Researcher: The target is the secretory immunoglobulin A-binding protein EsiB from Acidithiobacillus thiooxidans.

Target sequence: MNKLVKWAHAGDPAAENALGVHYFYGRGIPKNQQKADIWFRKSAESGNANGAFHLAFAYNFGEGVPTNTHKAVYWWQQSAKDRKK

Starting antibody Fv: VH: EVQLQESGPSLVKPSQTLSLTCSVTGDSVSDHPWSWIRKFPGNKLEYMGYINSSGNTNYHPSLKSRISITRDTSKNQYYLQLNSVTTEDTATYYCARILEDYWGQGTSVTVSS VL: DIVLTQSPATLSVTPGDSVSLSCRASQSLINLLHWYQQKSHESPRLLIKYATQSMSGIPSRFSGSGSGTDFTLSINSVETEDFGMYFCQQLLTNNMTFGGGTKLEIK

Modelled complex:
Amino acid sequence: MNKLVKWAHAGDPAAENALGVHYFYGRGIPKNQQKADIWFRKSAESGNANGAFHLAFAYNFGEGVPTNTHKAVYWWQQSAKDRKK
Amino acid sequence: EVQLQESGPSLVKPSQTLSLTCSVTGDSVSDHPWSWIRKFPGNKLEYMGYINSSGNTNYHPSLKSRISITRDTSKNQYYLQLNSVTTEDTATYYCARILEDYWGQGTSVTVSS
Amino acid sequence: DIVLTQSPATLSVTPGDSVSLSCRASQSLINLLHWYQQKSHESPRLLIKYATQSMSGIPSRFSGSGSGTDFTLSINSVETEDFGMYFCQQLLTNNMTFGGGTKLEIK
């Protein structure tokens, strides 16, 4: 957890995605879907396909953000560009 | 392992409300969207709707006036209510975790006088 | 609404044959399509996620291909346990539409 948080704050895209997952499920920290989506966005904007996947999921199903199908499609497309996860 | 099981009546009269329960083990209903799907005679599947991890719902437009999906996180269950049923609602009803490989066994519901 | 058209409606084959099942979408799904198998008296079983990714434990004779609007499920050397219904499902919109299915049956 502490190493993960350090790496996420240092901007590592995989660590940003992993920290988002911890917030999403409340694993080792209190569950917080809004914070999860913040970290998924950081990861997605850094080109991480898993972060883009989770952000698209969040927009599609209204998980921690209001539903937005246009943003969901955009981030699905970004996730599909990198199939190596 | 994640397991889902449907329960409820197998026979419902026209104009009544169909009520089904999905009991979830191995996962939490507060962690994912959870869905209801039905299969009509003739092997047609219809996605009915879901309840997300915050308790918000989305319903198939054709059902929106009659359907309600709710949950009880303390029992780790979620529910389907379908109002004003007709014989066209006769189907096998499944609960499922959205985007995952976990389905209940299905429960057959007949709507008949 | 997205329409998924599965063809053929019924496919009659002898065990050992290789077959392809088609799913065509009324608009691009990118890769957001799942394939399911449903045998008699069973629940649907997810075979292929995101058009091409086989689920753990699925026999290697099953494979998925395609993107956009044209998707294919291939079964190399059909076995007797493979007979049943096959459905595609789109994941692009919240309606999560299913195709009408293909029945794979013994000739």

Modeller: All the structures and binding outcomes here are computed predictions, and none comes from an experiment.

Researcher: With each chain numbered sequentially, the first trial changes light-chain Leu32 to Glu in CDR-L1. The leucine rests against the target's Trp76. What happens?

Modeller: The change is predicted to be very harmful, and no reliable bound structure emerges. A charged carboxylate is probably a poor substitute for a hydrophobic side chain against an indole ring.

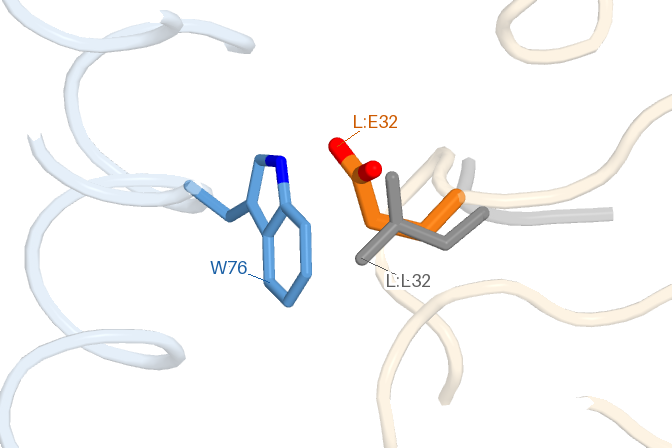
Light-chain Leu32 to Glu beside Trp76, with the old side chain in gray, the new one in orange and the target in blue. These views use one predicted model apiece and draw its polar contacts as dashes; some don't hold up in repeat predictions, and the text doesn't count them.

Researcher: In CDR-H2, heavy-chain Ser53 hydrogen-bonds to the target's Gln33 and Glu63, and its backbone also bonds to Glu63. What about Ser53 to Gln?

Modeller: That is predicted to be strongly harmful. The antibody cannot be placed with confidence. Glutamine can form hydrogen bonds too, but its amide may sit too far out to reproduce the serine's.

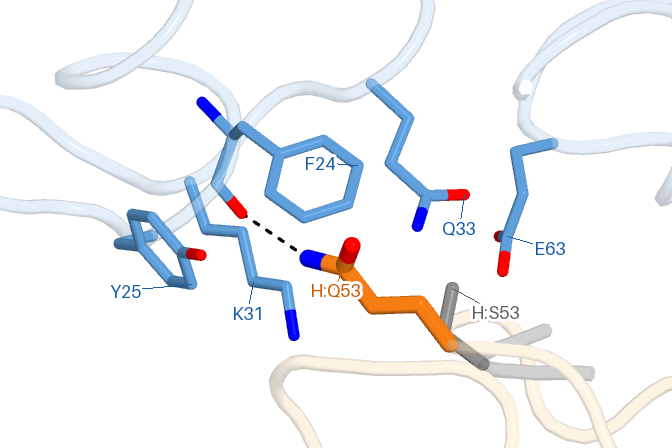
Heavy-chain Ser53 to Gln, with target residues including Lys31, Gln33 and Glu63.

Researcher: Light-chain Asn94, in CDR-L3, hydrogen-bonds to both the backbone and side chain of the target's Asn60. How does Asn94 to Val fare?

Modeller: It is predicted to be harmless but no improvement, so it is not kept. Valine lies against Asn60 without those bonds, and heavy-chain Ile98 gains contact with the target's Phe57. The added packing may offset the lost bonds.

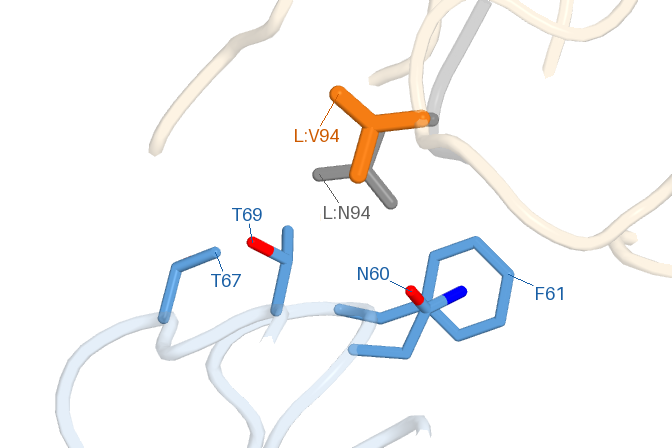
Light-chain Asn94 to Val among the target's Asn60, Phe61, Thr67 and Thr69.

Researcher: And heavy-chain Ser54 to Arg? This CDR-H2 serine hydrogen-bonds to the target's Gln33.

Modeller: The predicted effect is very harmful. With no dependable structure to inspect, I can only suggest that a long, charged side chain fits badly where a small hydroxyl meets Gln33.

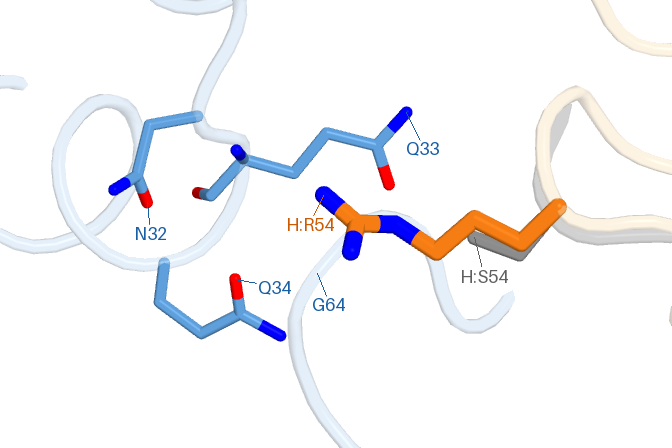
Heavy-chain Ser54 to Arg, laid onto the earlier design's pose near the target's Asn32, Gln33, Gln34 and Gly64.

Researcher: Heavy-chain Tyr50, also in CDR-H2, sits against the target's Phe61. What does Tyr50 to Trp do?

Modeller: It is predicted to be helpful, and this design becomes the current lead. Tryptophan meets the same Phe61, and its broader ring system probably covers that hydrophobic side chain more fully.

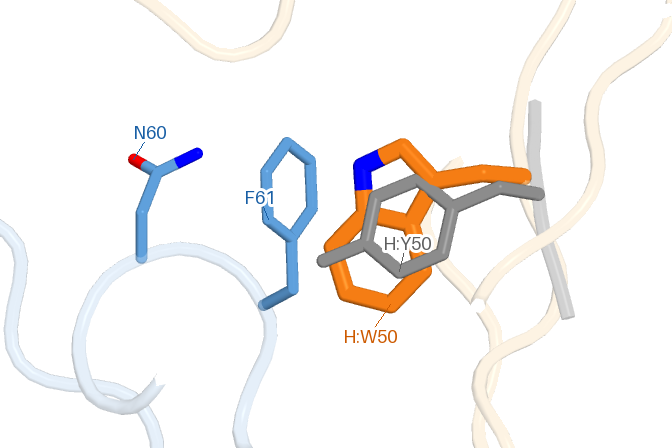
Heavy-chain Tyr50 to Trp beside the target's Asn60 and Phe61.

Researcher: In the current lead, heavy-chain Ile98 of CDR-H3 touches the target's Phe57 and Phe61. What follows from Ile98 to Leu?

Modeller: The swap is predicted to be harmful. Leucine reaches only Phe61, while heavy-chain His32 and Pro33 lose contact with the target's Tyr25 and Phe61, respectively. The two side chains are equal in size, so isoleucine's branching likely suits this spot better.

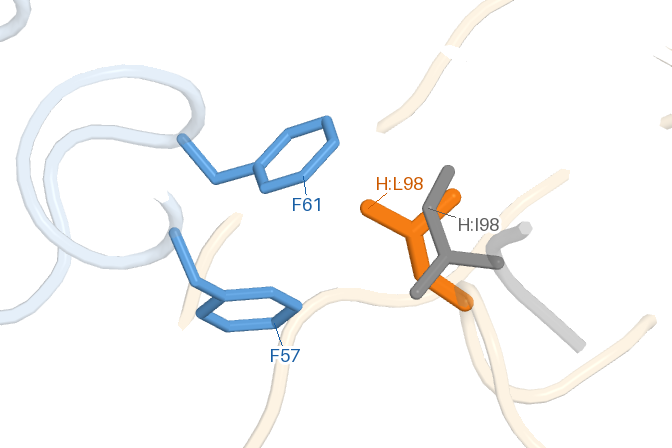
Heavy-chain Ile98 to Leu with the target's Phe57 and Phe61.

Researcher: Its neighbor, heavy-chain Leu99, contacts the same two rings. What about Leu99 to Glu?

Modeller: Harmful, according to the prediction. Glutamate still touches both, but heavy-chain Ile98 loses the target's Phe61. Taking a charge out of water to lie against phenylalanines probably has a cost, even when the contacts survive.

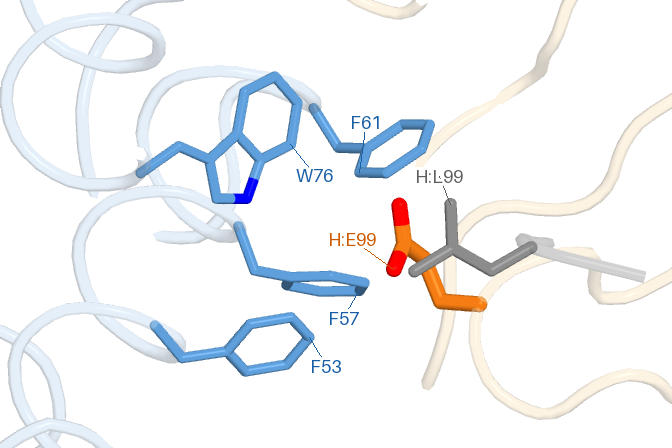
Heavy-chain Leu99 to Glu amid the target's Phe53, Phe57, Phe61 and Trp76.

Researcher: Back at the leucine that rests on the target's Trp76, how does light-chain Leu32 to Met do?

Modeller: It is predicted to be very helpful and joins heavy-chain Trp50 in the current lead. Methionine keeps the Trp76 contact, and light-chain Asn94 regains a hydrogen bond to the backbone of the target's Asn60. Unlike glutamate, methionine is nonpolar, and its flexible, sulfur-bearing chain may fit the ring better than leucine does.

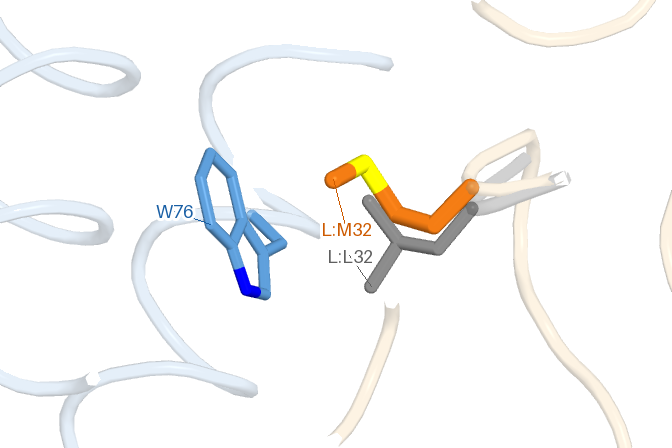
Light-chain Leu32 to Met against the target's Trp76.

Researcher: Next is heavy-chain Ser53 to Phe, replacing the serine that bonds to the target's Gln33 and Glu63.

Modeller: This is predicted to be severely harmful, leaving the bound position uncertain. A rigid phenyl ring cannot replace the hydroxyl's hydrogen bonds and presumably offers these polar partners little in return.

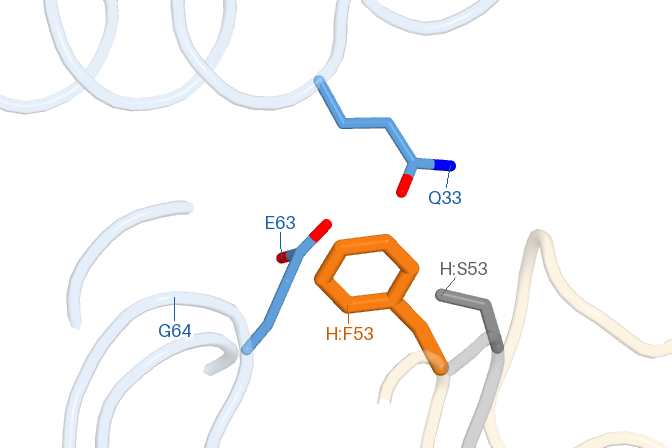
Heavy-chain Ser53 to Phe near the target's Gln33, Glu63 and Gly64.

Researcher: Light-chain Asn94 now bonds just to the backbone of the target's Asn60. What does Asn94 to Lys bring?

Modeller: The prediction is that it is helpful, so the current lead takes it on. Lysine bonds to Asn60 through its own backbone, and heavy-chain Asn52 picks up contact with the target's Glu63. No salt bridge to the lysine appears, so the contacts do not clearly explain the gain. Together with valine's result, this suggests the asparagine amide is dispensable.

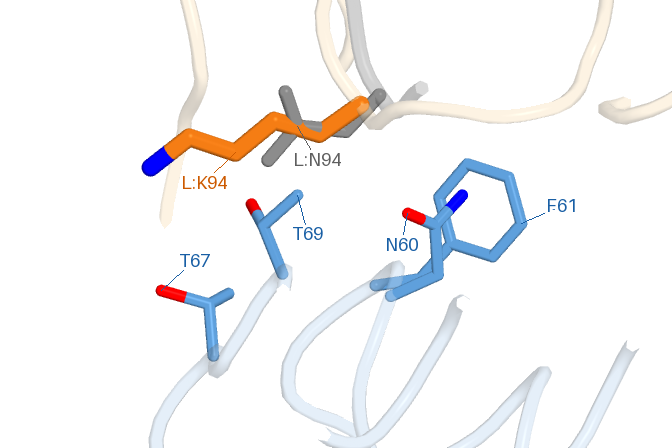
Light-chain Asn94 to Lys with the target's Asn60, Phe61, Thr67 and Thr69.

Researcher: Besides touching Glu63, heavy-chain Asn52 in CDR-H2 hydrogen-bonds to the target's backbone at Phe61 and Gly62. What about Asn52 to Ala?

Modeller: It is predicted to be highly harmful, with no trustworthy arrangement of the complex. A methyl group cannot make those bonds, which probably hold CDR-H2 against the target.

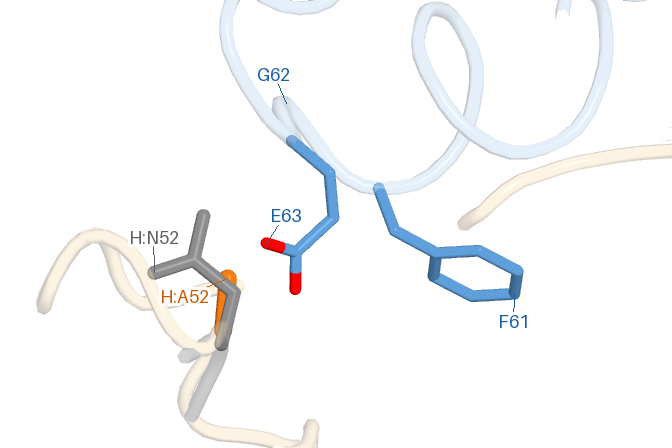
Heavy-chain Asn52 to Ala, overlaid on the earlier design's pose beside the target's Phe61, Gly62 and Glu63.

Researcher: In CDR-L3, light-chain Leu92 touches the target's Val73, and its backbone bonds to Trp76. How does Leu92 to Trp turn out?

Modeller: The prediction marks it as very harmful. Tryptophan keeps those interactions and also lies against the target's Trp76 and Gln77, while light-chain Lys94 reaches Thr67. However, heavy-chain Asp31, heavy-chain Asn52 and light-chain Ile30 lose their packing with the target's Tyr25, Glu63 and Trp76, respectively. The bulky ring may shift the whole antibody, gaining local contacts at the expense of the wider fit.

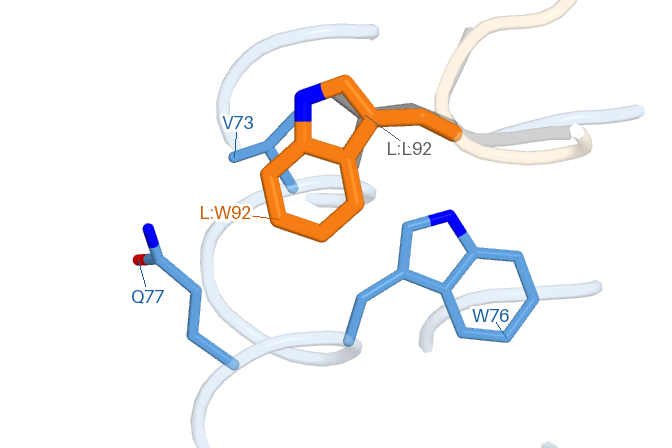
Light-chain Leu92 to Trp beside the target's Val73, Trp76 and Gln77.

Researcher: And light-chain Ile30 to Tyr in CDR-L1, where isoleucine spans the target's Trp76 and Gln77?

Modeller: That change is predicted to be harmful. Tyrosine retains only Gln77, and heavy-chain Asn52 loses contact with the target's Glu63. A compact, branched side chain seems to nestle against Trp76 more easily.

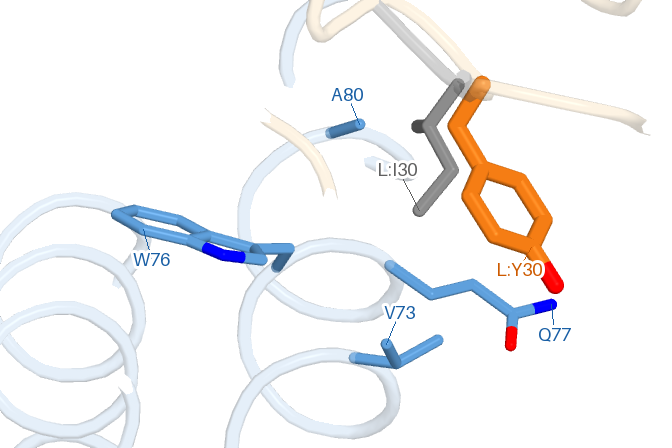
Light-chain Ile30 to Tyr with the target's Val73, Trp76, Gln77 and Ala80.

Researcher: Heavy-chain Ser53 still bonds to the target's Gln33 and Glu63. What happens with Ser53 to Arg?

Modeller: It is predicted to be harmless, about level with the current lead, which stays unchanged. Arginine lies against both residues, keeps the backbone bond to Glu63, and forms salt bridges with the target's Asp37 and Glu63.

Contacts in CDR-H1 shift too. Heavy-chain Asp31 and His32 leave the target's Tyr25 and gain Gln33 and Phe24, respectively, while heavy-chain Ser30 loses its bond to the target's Lys31. The salt bridges, which neither glutamine nor phenylalanine can form, may just repay the disruption.

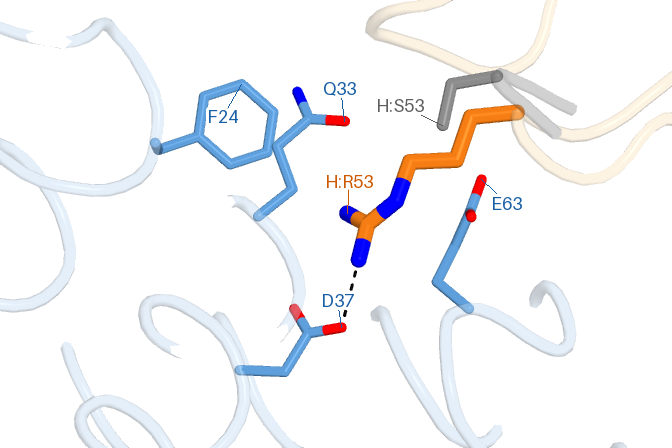
Heavy-chain Ser53 to Arg among the target's Phe24, Gln33, Asp37 and Glu63.

Researcher: What about heavy-chain Asn52 to Asp, where the asparagine bonds to the target's backbone at Phe61 and Gly62 and touches Glu63?

Modeller: A very harmful effect is predicted, and the complex has no reliable structure. Aspartate has nearly the same shape, but its side chain cannot donate hydrogen bonds, and its charge may repel Glu63. As with alanine, the missing donor is a likely cause.

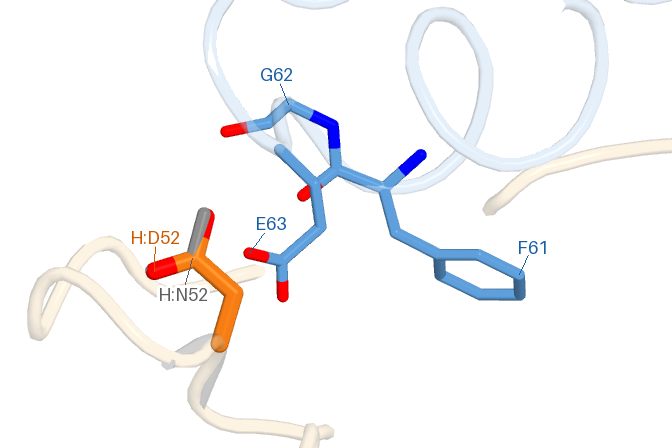
Heavy-chain Asn52 to Asp, placed on the earlier design's pose by the target's Phe61, Gly62 and Glu63.

Researcher: Which design comes out best overall?

Modeller: It combines heavy-chain Tyr50 to Trp with light-chain Leu32 to Met and Asn94 to Lys. It is predicted to be far better than the starting antibody, and its interface is modelled with confidence.

Final sequence: VH: EVQLQESGPSLVKPSQTLSLTCSVTGDSVSDHPWSWIRKFPGNKLEYMGWINSSGNTNYHPSLKSRISITRDTSKNQYYLQLNSVTTEDTATYYCARILEDYWGQGTSVTVSS VL: DIVLTQSPATLSVTPGDSVSLSCRASQSLINMLHWYQQKSHESPRLLIKYATQSMSGIPSRFSGSGSGTDFTLSINSVETEDFGMYFCQQLLTKNMTFGGGTKLEIK

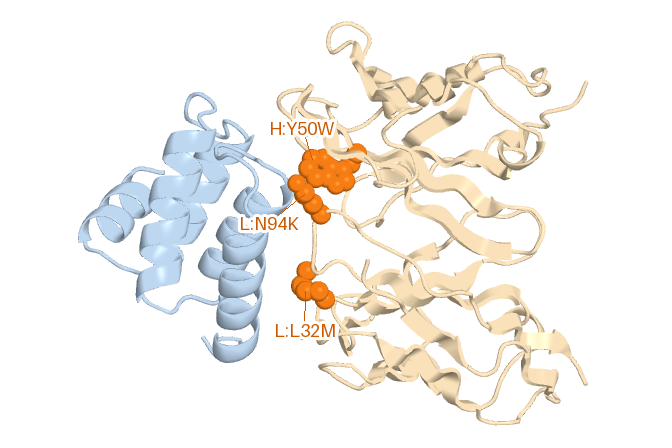
The whole final complex, with the target in pale blue, the antibody in pale orange and the side chains that differ from the start as orange spheres.

Researcher: So what does this target want from a binder?

Modeller: The predictions favor well-fitted hydrophobic side chains over two patches. At the target's Phe57 and Phe61, these are heavy-chain Trp50, Ile98 and Leu99. At its Val73, Trp76 and Gln77, they are light-chain Ile30, Met32 and Leu92.

Around the target's Gln33, Gly62 and Glu63, they favor small hydrogen-bond donors: asparagine at heavy-chain 52 and serine at 53, where arginine is tolerated. Serine also beats arginine at heavy-chain 54, although it makes no contact in the final model. Light-chain 94 is more permissive, with lysine the best of those tried.

They argue against acidic residues at light-chain 32 and heavy-chain 52 and 99, and against large aromatics at light-chain 30 and 92. In the heavy chain, they also disfavor alanine at 52, glutamine or phenylalanine at 53, and even leucine for isoleucine at 98.